# An antibody Fv against a Rhizorhabdus head-tail joining protein

The starting design was an antibody Fv modelled across strands and neighbouring loops of the head-tail joining protein from Rhizorhabdus. All structures and binding effects described here were computed, not measured.

Target sequence: MTDPFSFGIGVLFRDAASIPATFHAGGSGAGLPVRVIRSQPDQLVGFGDGDIVMATNLLDIQRSDIADPVTGDEVQLYLNDLRTVPGDRLRLAGQGRLDEEGLTWRCPAEPV

Starting design: VH: EVQLVESGGGLIQPGGSLRLSCVVSGFTVSDYGMSWIRQAPGKGLEWVSVIWDDGNTYYADSVKGRFTISRDSSQNTLYLQMNSLRAEDTAVYYCARGAFIFDAWGQGTLVTVSS VL: DIQMTQSPSPLSASVGDRVTITCQASQDIRDYLNWYQQKPGKAPKLLIHDADKLHAGVPSRFSGSGSGTDFTFTISSLQPEDIATYYCQQSRTYPLTFGGGTKVEIK

Co-folded model of the target and the binder:
């Protein structure tokens, strides 16, 4: 039996792993509160030639928070749960992919 | 110390207009979402309007088209322009800091709309 | 619009009692639920945000729990200064809406 799948992705959206944020359809207007998980899969990589590779941003967004994220939508990250101390703002570069259970969008994003 | 102080309430006839003010200190009014919330005498709380830190505004359906939220950063003041007032607009009006979660509130100012 | 239903209303209890107030949303609001205290003649004060997060400076006898549509607010040991009306408020979407309030009185 496939018991490991019962440990749903929802656990990752608990306080320790997620960032308080607001979601802005079309990059403007009133935001909706969300919690997202941010990944930067590449790190800065230095060689003897001094090249630096900028990290790609991925945002995990629960489908129950945002049903249909699209290119051009923006996410304002915050440093606190009250959403009074702004952090980075990211623009979605695409809708991304749903996970196997259809619960979480993984969206590519770029700094604004 | 964060403080919010409302003023401009009073007695007005139906169809009249009032402008409420909320002077804030301890923070810059334009750095936060700011809201108006009202409470009719003996009743519960009702969200009225919000202005976001980027200037976007939203209104409850009951006041849309009649009320205008605005701010003046040079005076550190939030405003609510209330036009075409009705008896059901009678309430204590609070200004509050926040777009979703209201972590600071003023003492309120009473608006009474009565013939 | 999301309707918020609180119970009980009103509530009488004795000093030292455990007090429980419930709040039900008309649709799934995840954990985007806040609790406020309003003492007689005063402005509301934030106690709990995001269902279970205690706001800074709020005594630990206050707590919240729940997700989805069903939420609970608890005072572990009622004190005389806790005479107030308590409101839940959803912050999932506009228009923001409050519950009808629960007036807590001491016998």
């Amino acid at each position: 039996m496939t018991d490991p799948f019962s440990f749903g992705i929802g656990v990752l959206f608990r306080d320790a792993a997620s960032i308080p944020a607001t979601f802005h359809a079309g990059g403007s207007g009133a935001g909706l509160p969300v919690r997202v998980i941010r990944s930067q899969p590449d790190q800065l990589v230095g060689f003897g030639d001094g090249d630096i590779v900028m990290a790609t941003n991925l945002l995990d967004i629960q489908r129950s928070d945002i049903a249909d994220p699209v290119t051009g939508d923006e996410v304002q990250l915050y440093l606190n749960d009250l959403r009074t101390v702004p952090g980075d703002r990211l623009r979605l570069a695409g809708q991304g992919r749903l996970d196997e259970e259809g619960l979480t969008w993984r969206c590519p994003a770029e700094p604004v | 110390e964060v403080q919010l102080v409302e003023s401009g309430g009073g007695l007005i006839q139906p169809g009249g207009s009032l402008r409420l003010s909320c002077v804030v200190s301890g923070f810059t009014v334009s750095d936060y979402g700011m809201s108006w919330i009202r409470q009719a005498p003996g009743k519960g709380l009702e969200w009225v309007s919000v202005i976001w830190d980027d200037g976007n505004t939203y209104y409850a359906d009951s006041v849309k088209g009649r009320f205008t939220i605005s701010r003046d950063s040079s005076q550190n003041t939030l405003y609510l322009q209330m036009n075409s007032l009705r008896a059901e607009d009678t309430a204590v009006y609070y200004c509050a800091r926040g777009a979703f979660i209201f972590d600071a509130w003023g003492q309120g100012t009473l608006v009474t709309v009565s013939s | 619009d999301i309707q918020m239903t609180q119970s009980p209303s009103p509530l009488s209890a004795s000093v030292g009692d455990r007090v429980t107030i419930t709040c039900q949303a008309s649709q799934d609001i995840r954990d985007y639920l806040n609790w406020y205290q309003q003492k007689p003649g005063k402005a509301p004060k934030l106690l709990i945000h995001d269902a279970d997060k205690l706001h800074a400076g709020v005594p630990s006898r206050f707590s919240g729990s729940g997700s989805g549509t069903d939420f609970t607010f608890t005072i572990s040991s009622l004190q005389p200064e806790d005479i107030a009306t308590y409101y839940c408020q959803q912050s999932r979407t506009y228009p923001l809406t409050f519950g009808g309030g629960t007036k807590v009185e001491i016998k």

Numbering is sequential along each chain. Binder residues are labelled heavy or light, and unlabelled residues belong to the target.

Heavy W52 lay against T22, H24, A30 and G31, and heavy F100 against T22, L32 and P33. Heavy I101, heavy D103 and light H49 gathered around L82, while heavy Y32 met T84. Light R30, light Y32 and light R92 converged on D65.

## The heavy-chain loops and the surface around P33

The first variant combined heavy D54N, heavy F100L and heavy I101Y, and was predicted to be deleterious relative to the start. The leucine kept P33 but lost T22 and L32, while the tyrosine retained L82 and added a hydrogen bond to R83. Heavy position 54 remained peripheral. Losses elsewhere, including the hydrogen bond from light Y32 to D65, may have outweighed the gains. The starting design was kept.

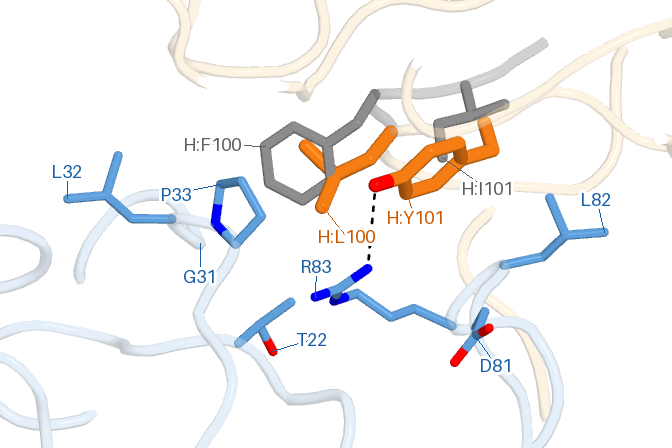
Heavy F100L and heavy I101Y near T22, P33, L82 and R83, with old side chains gray, new ones orange and target residues blue. The close-ups each come from a single predicted structure, whose polar contacts are dashed; only those that persist from model to model count as bonds in the text.

Heavy N56T with heavy Y58E was predicted to be beneficial. The threonine touched both G29 and A30, where asparagine had reached only G29. The glutamate stayed against A30 but lost the tyrosine's hydrogen bond to its backbone. A compact, branched side chain may suit this loop of small residues, although neither replacement was tested alone. Both were carried forward.

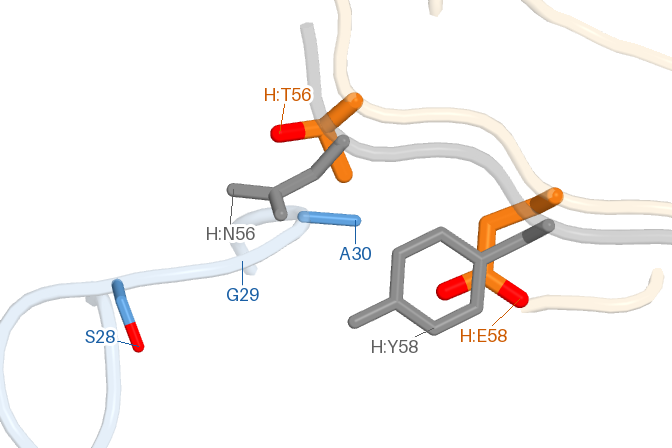
Heavy N56T and heavy Y58E beside S28, G29 and A30.

Adding heavy F100L, light S91F and light R92K was predicted to be beneficial. The leucine again kept only P33, but light F91 now rested on that proline, which serine had scarcely reached. The lysine preserved the arginine's hydrogen bonds to the S64 and D65 backbone. Aromatic rings pack well against proline, so the new ring may have compensated for the one removed. This variant became the best design so far.

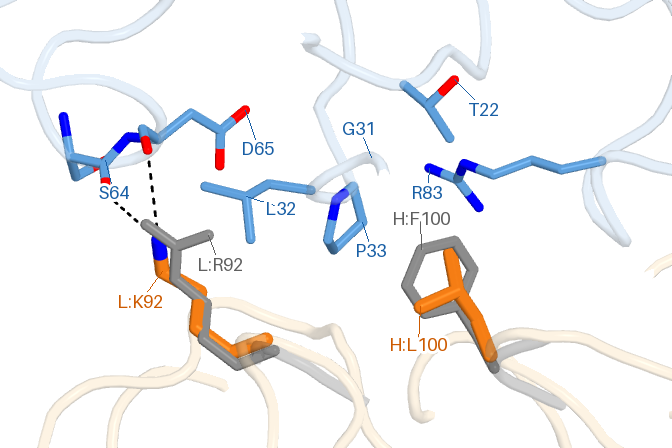
Heavy F100L and light R92K with T22, L32, P33, S64 and D65.

Together, heavy L100I, light F91E and light Y94Q were predicted to be strongly deleterious. The isoleucine and glutamine maintained contact with P33 and A30, respectively, whereas the glutamate exchanged packing on P33 for a salt bridge with R83. That charge pair may have been a poor substitute for nonpolar cover of the proline.

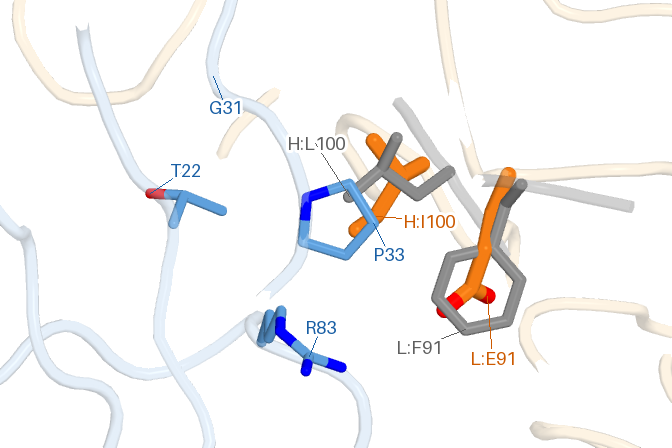
Heavy L100I and light F91E around P33 and R83.

For heavy Y32N, heavy L100N and heavy D103E, the predicted effect was strongly deleterious. The replaced residues had contacted T84, P33 and L82, respectively. The variant could not be placed reliably on the target, so its contacts were unknown, though substituting small polar groups for tyrosine and leucine plausibly removed useful packing.

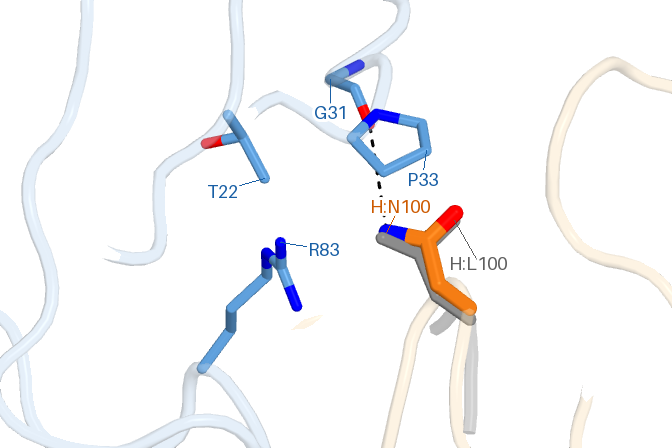
Heavy L100N with T22, G31, P33 and R83.

## The charged patches and the A30 loop

The pairing of heavy Y32R and light K53R was predicted to be markedly deleterious. Heavy R32 still lay against T84. Light R53 added a salt bridge to D81 and a hydrogen bond to the R14 backbone, but sat near the positive charge of R14 as well as R35. Repulsion there, or loss of the heavy-chain ring, could account for the result.

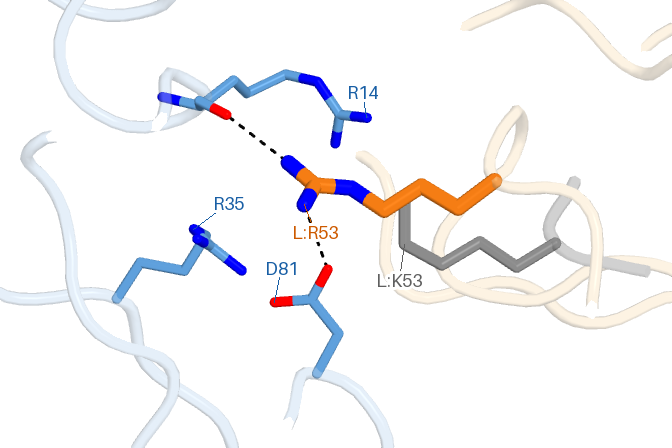
Light K53R among R14, R35 and D81.

A variant carrying heavy W52Y, light R30G and light Y32G was predicted to be severely deleterious, and no dependable binding geometry emerged. In the best design so far, heavy W52 covered T22, A30 and G31, and light R30 bonded to Q62 and D65. Light Y32 lay over P33 and V34 while hydrogen bonding to D65 and the R35 backbone. Glycines could supply none of those light-chain side-chain contacts and may also have loosened their loop.

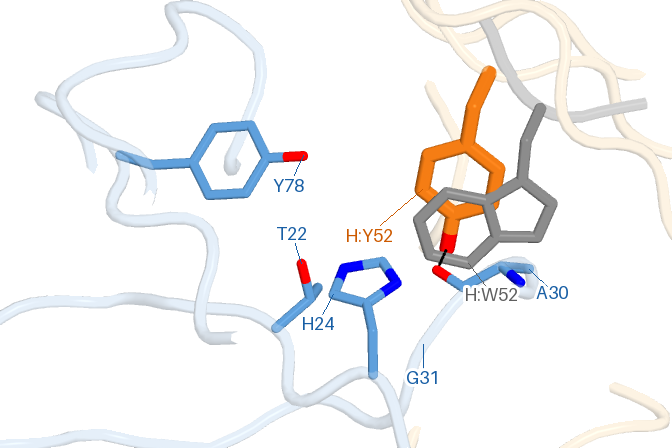
Heavy W52Y with T22, H24, A30 and G31.

Heavy W52M with light R30N was predicted to be roughly neutral. The methionine retained only A30 of the tryptophan's partners. The asparagine gave up the Q62 hydrogen bond and D65 salt bridge, but hydrogen bonded to D65 and the S64 backbone. An uncharged polar group therefore seemed able to serve here. The best design so far was unchanged.

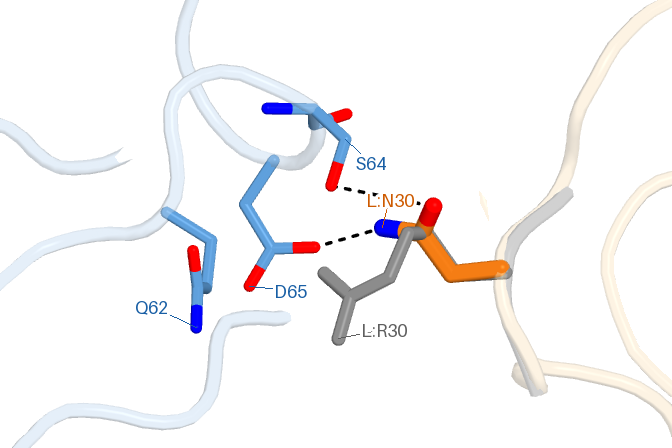
Light R30N beside Q62, S64 and D65.

Restoring three starting residues through heavy T56N, heavy L100F and light F91S was predicted to be strongly deleterious. Heavy N56 lost A30, and light S91 only grazed P33. Heavy F100 reached T22 and R83 in addition to P33, but this broader contact apparently did not offset the losses.

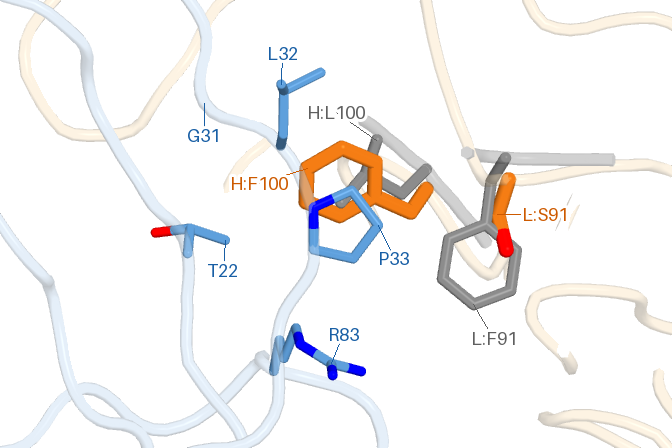
Heavy L100F and light F91S around T22, P33 and R83.

The combination of heavy W52Y, heavy D54N and light R30G was predicted to be deleterious. The tyrosine kept A30 and hydrogen bonded to the G31 backbone, but lost T22. Neither heavy N54 nor light G30 held a lasting contact. Because heavy D54 had hardly touched the target, the altered ring or the lost bond to D65 was a likelier cause.

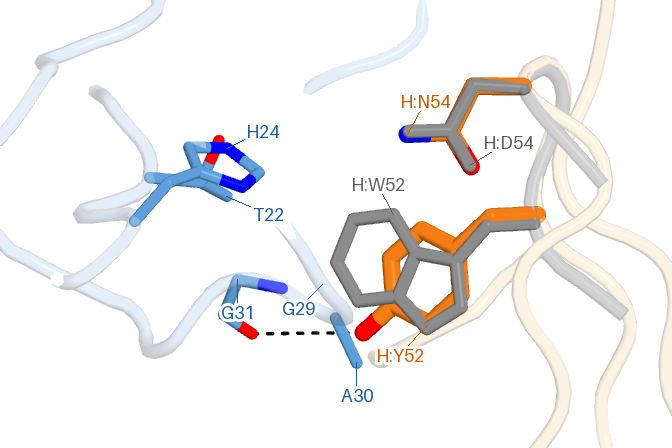
Heavy W52Y and heavy D54N near T22, G29, A30 and G31.

## The light-chain loops facing R35, D65 and R83

Heavy L100I together with light D50K was predicted to be severely deleterious. In the best design so far, heavy L100 touched P33 and light D50 formed salt bridges with R35 and R83. The variant had no trustworthy placement, but putting lysine between two arginines seemed a more probable cause than exchanging leucine for its isomer.

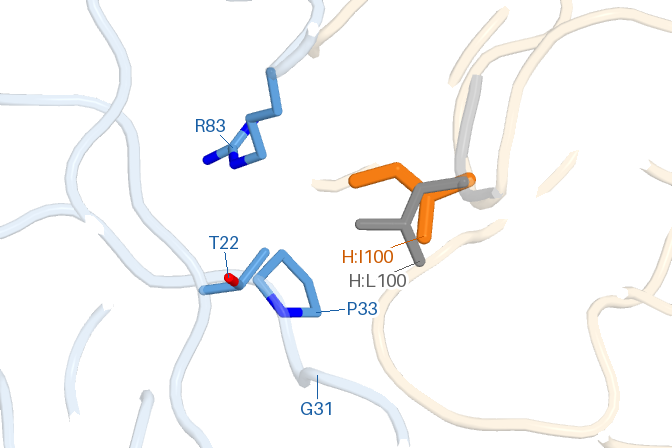
Heavy L100I near T22, P33 and R83, with the variant laid onto the earlier design's pose.

The replacements heavy Y32W, light R30F and light D31S were predicted to be strongly deleterious. The tryptophan preserved contact with T84, and light position 31 stayed marginal. The phenylalanine lay against S64 and D65 but could not reproduce the arginine's polar bonds, and light Y32 lost its packing on D65. Covering a carboxylate with a nonpolar ring may have been costly.

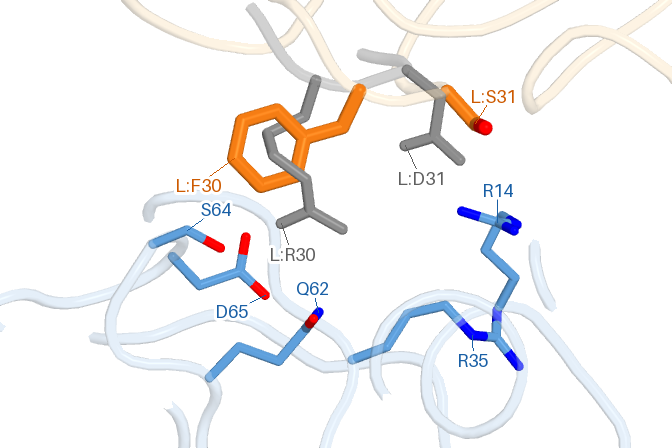
Light R30F and light D31S with R14, R35, Q62, S64 and D65.

Light R30Y, light K53R and light F91Y were jointly predicted to be strongly deleterious. Light Y30 bonded to the S64 backbone instead of Q62 and D65, and light R53 again paired with D81 close to R14 and R35. Light Y91 kept P33 and hydrogen bonded to R83, which lost its salt bridge with light D50. The new bonds, including one between light D31 and R14, apparently did not repay these losses.

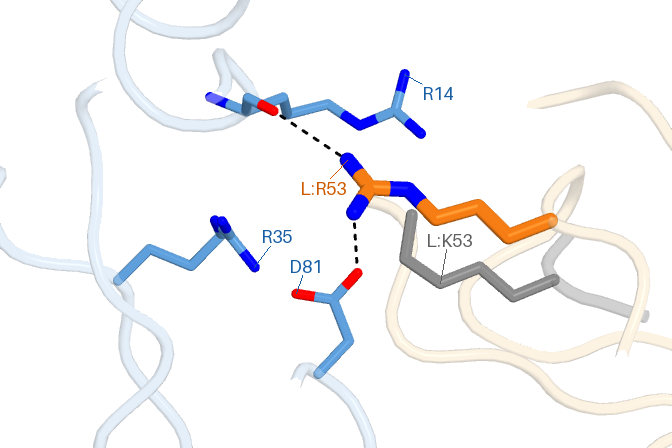
Light K53R with R14, R35 and D81.

With heavy T56N, light F91S and light K92R, the predicted effect was deleterious. The asparagine bonded to the G29 backbone but left A30, the serine hardly reached P33, and the arginine kept only the backbone bond to D65. Light D50 also lost R83. Reduced cover of A30 and P33 may again have mattered, despite a new salt bridge between heavy D54 and R89.

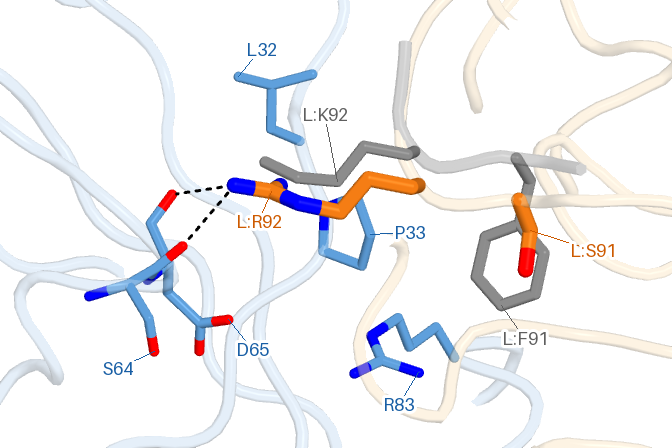
Light K92R and light F91S near P33, S64, D65 and R83.

Combining heavy D54A, light D50R and light Y94G was predicted to be strongly deleterious. Light R50 traded salt bridges with R35 and R83 for others with D15 and D81, and sat near the like charge of R35. Heavy A54 stayed peripheral, while light G94, heavy W52 and heavy T56 all lost A30. Both the charge reversal and the uncovering of that loop could have contributed.

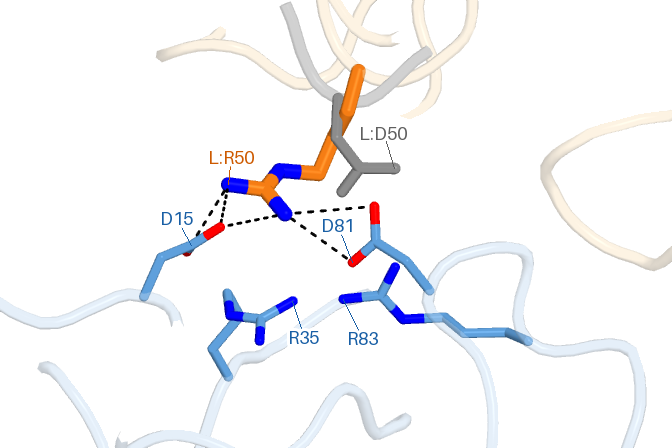
Light D50R among D15, R35, D81 and R83.

## The interface as a whole

The best design overall was the third variant, carrying heavy N56T, heavy Y58E, heavy F100L, light S91F and light R92K. Together, these were predicted to be strongly beneficial relative to the start.

Final design: VH: EVQLVESGGGLIQPGGSLRLSCVVSGFTVSDYGMSWIRQAPGKGLEWVSVIWDDGTTEYADSVKGRFTISRDSSQNTLYLQMNSLRAEDTAVYYCARGALIFDAWGQGTLVTVSS VL: DIQMTQSPSPLSASVGDRVTITCQASQDIRDYLNWYQQKPGKAPKLLIHDADKLHAGVPSRFSGSGSGTDFTFTISSLQPEDIATYYCQQFKTYPLTFGGGTKVEIK

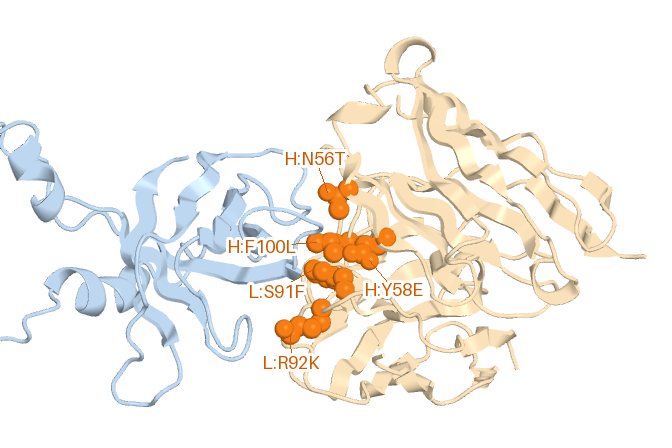
The final complex, with the target pale blue, the binder pale orange and side chains that differ from the start as orange spheres.

Because replacements always came in groups, preferences at single positions remained inferences. The predictions favored nonpolar cover of P33 by light F91, heavy L100 and light Y32, and packing around A30 by heavy T56, heavy E58, light Y94 and heavy W52, where methionine seemed tolerated. At S64 and D65 they favored hydrogen-bond donors: light Y32, light K92, and arginine or asparagine at light position 30. They also favored an acidic light D50 facing R35 and R83, with heavy Y32 and heavy I101 retained against T84 and L82.

The predictions argued against a positive charge at light position 50, arginine at light 53, glycine or aromatic rings at light 30, and small or charged side chains at light 91. Extra salt bridges were not enough to improve any variant that gave up these features.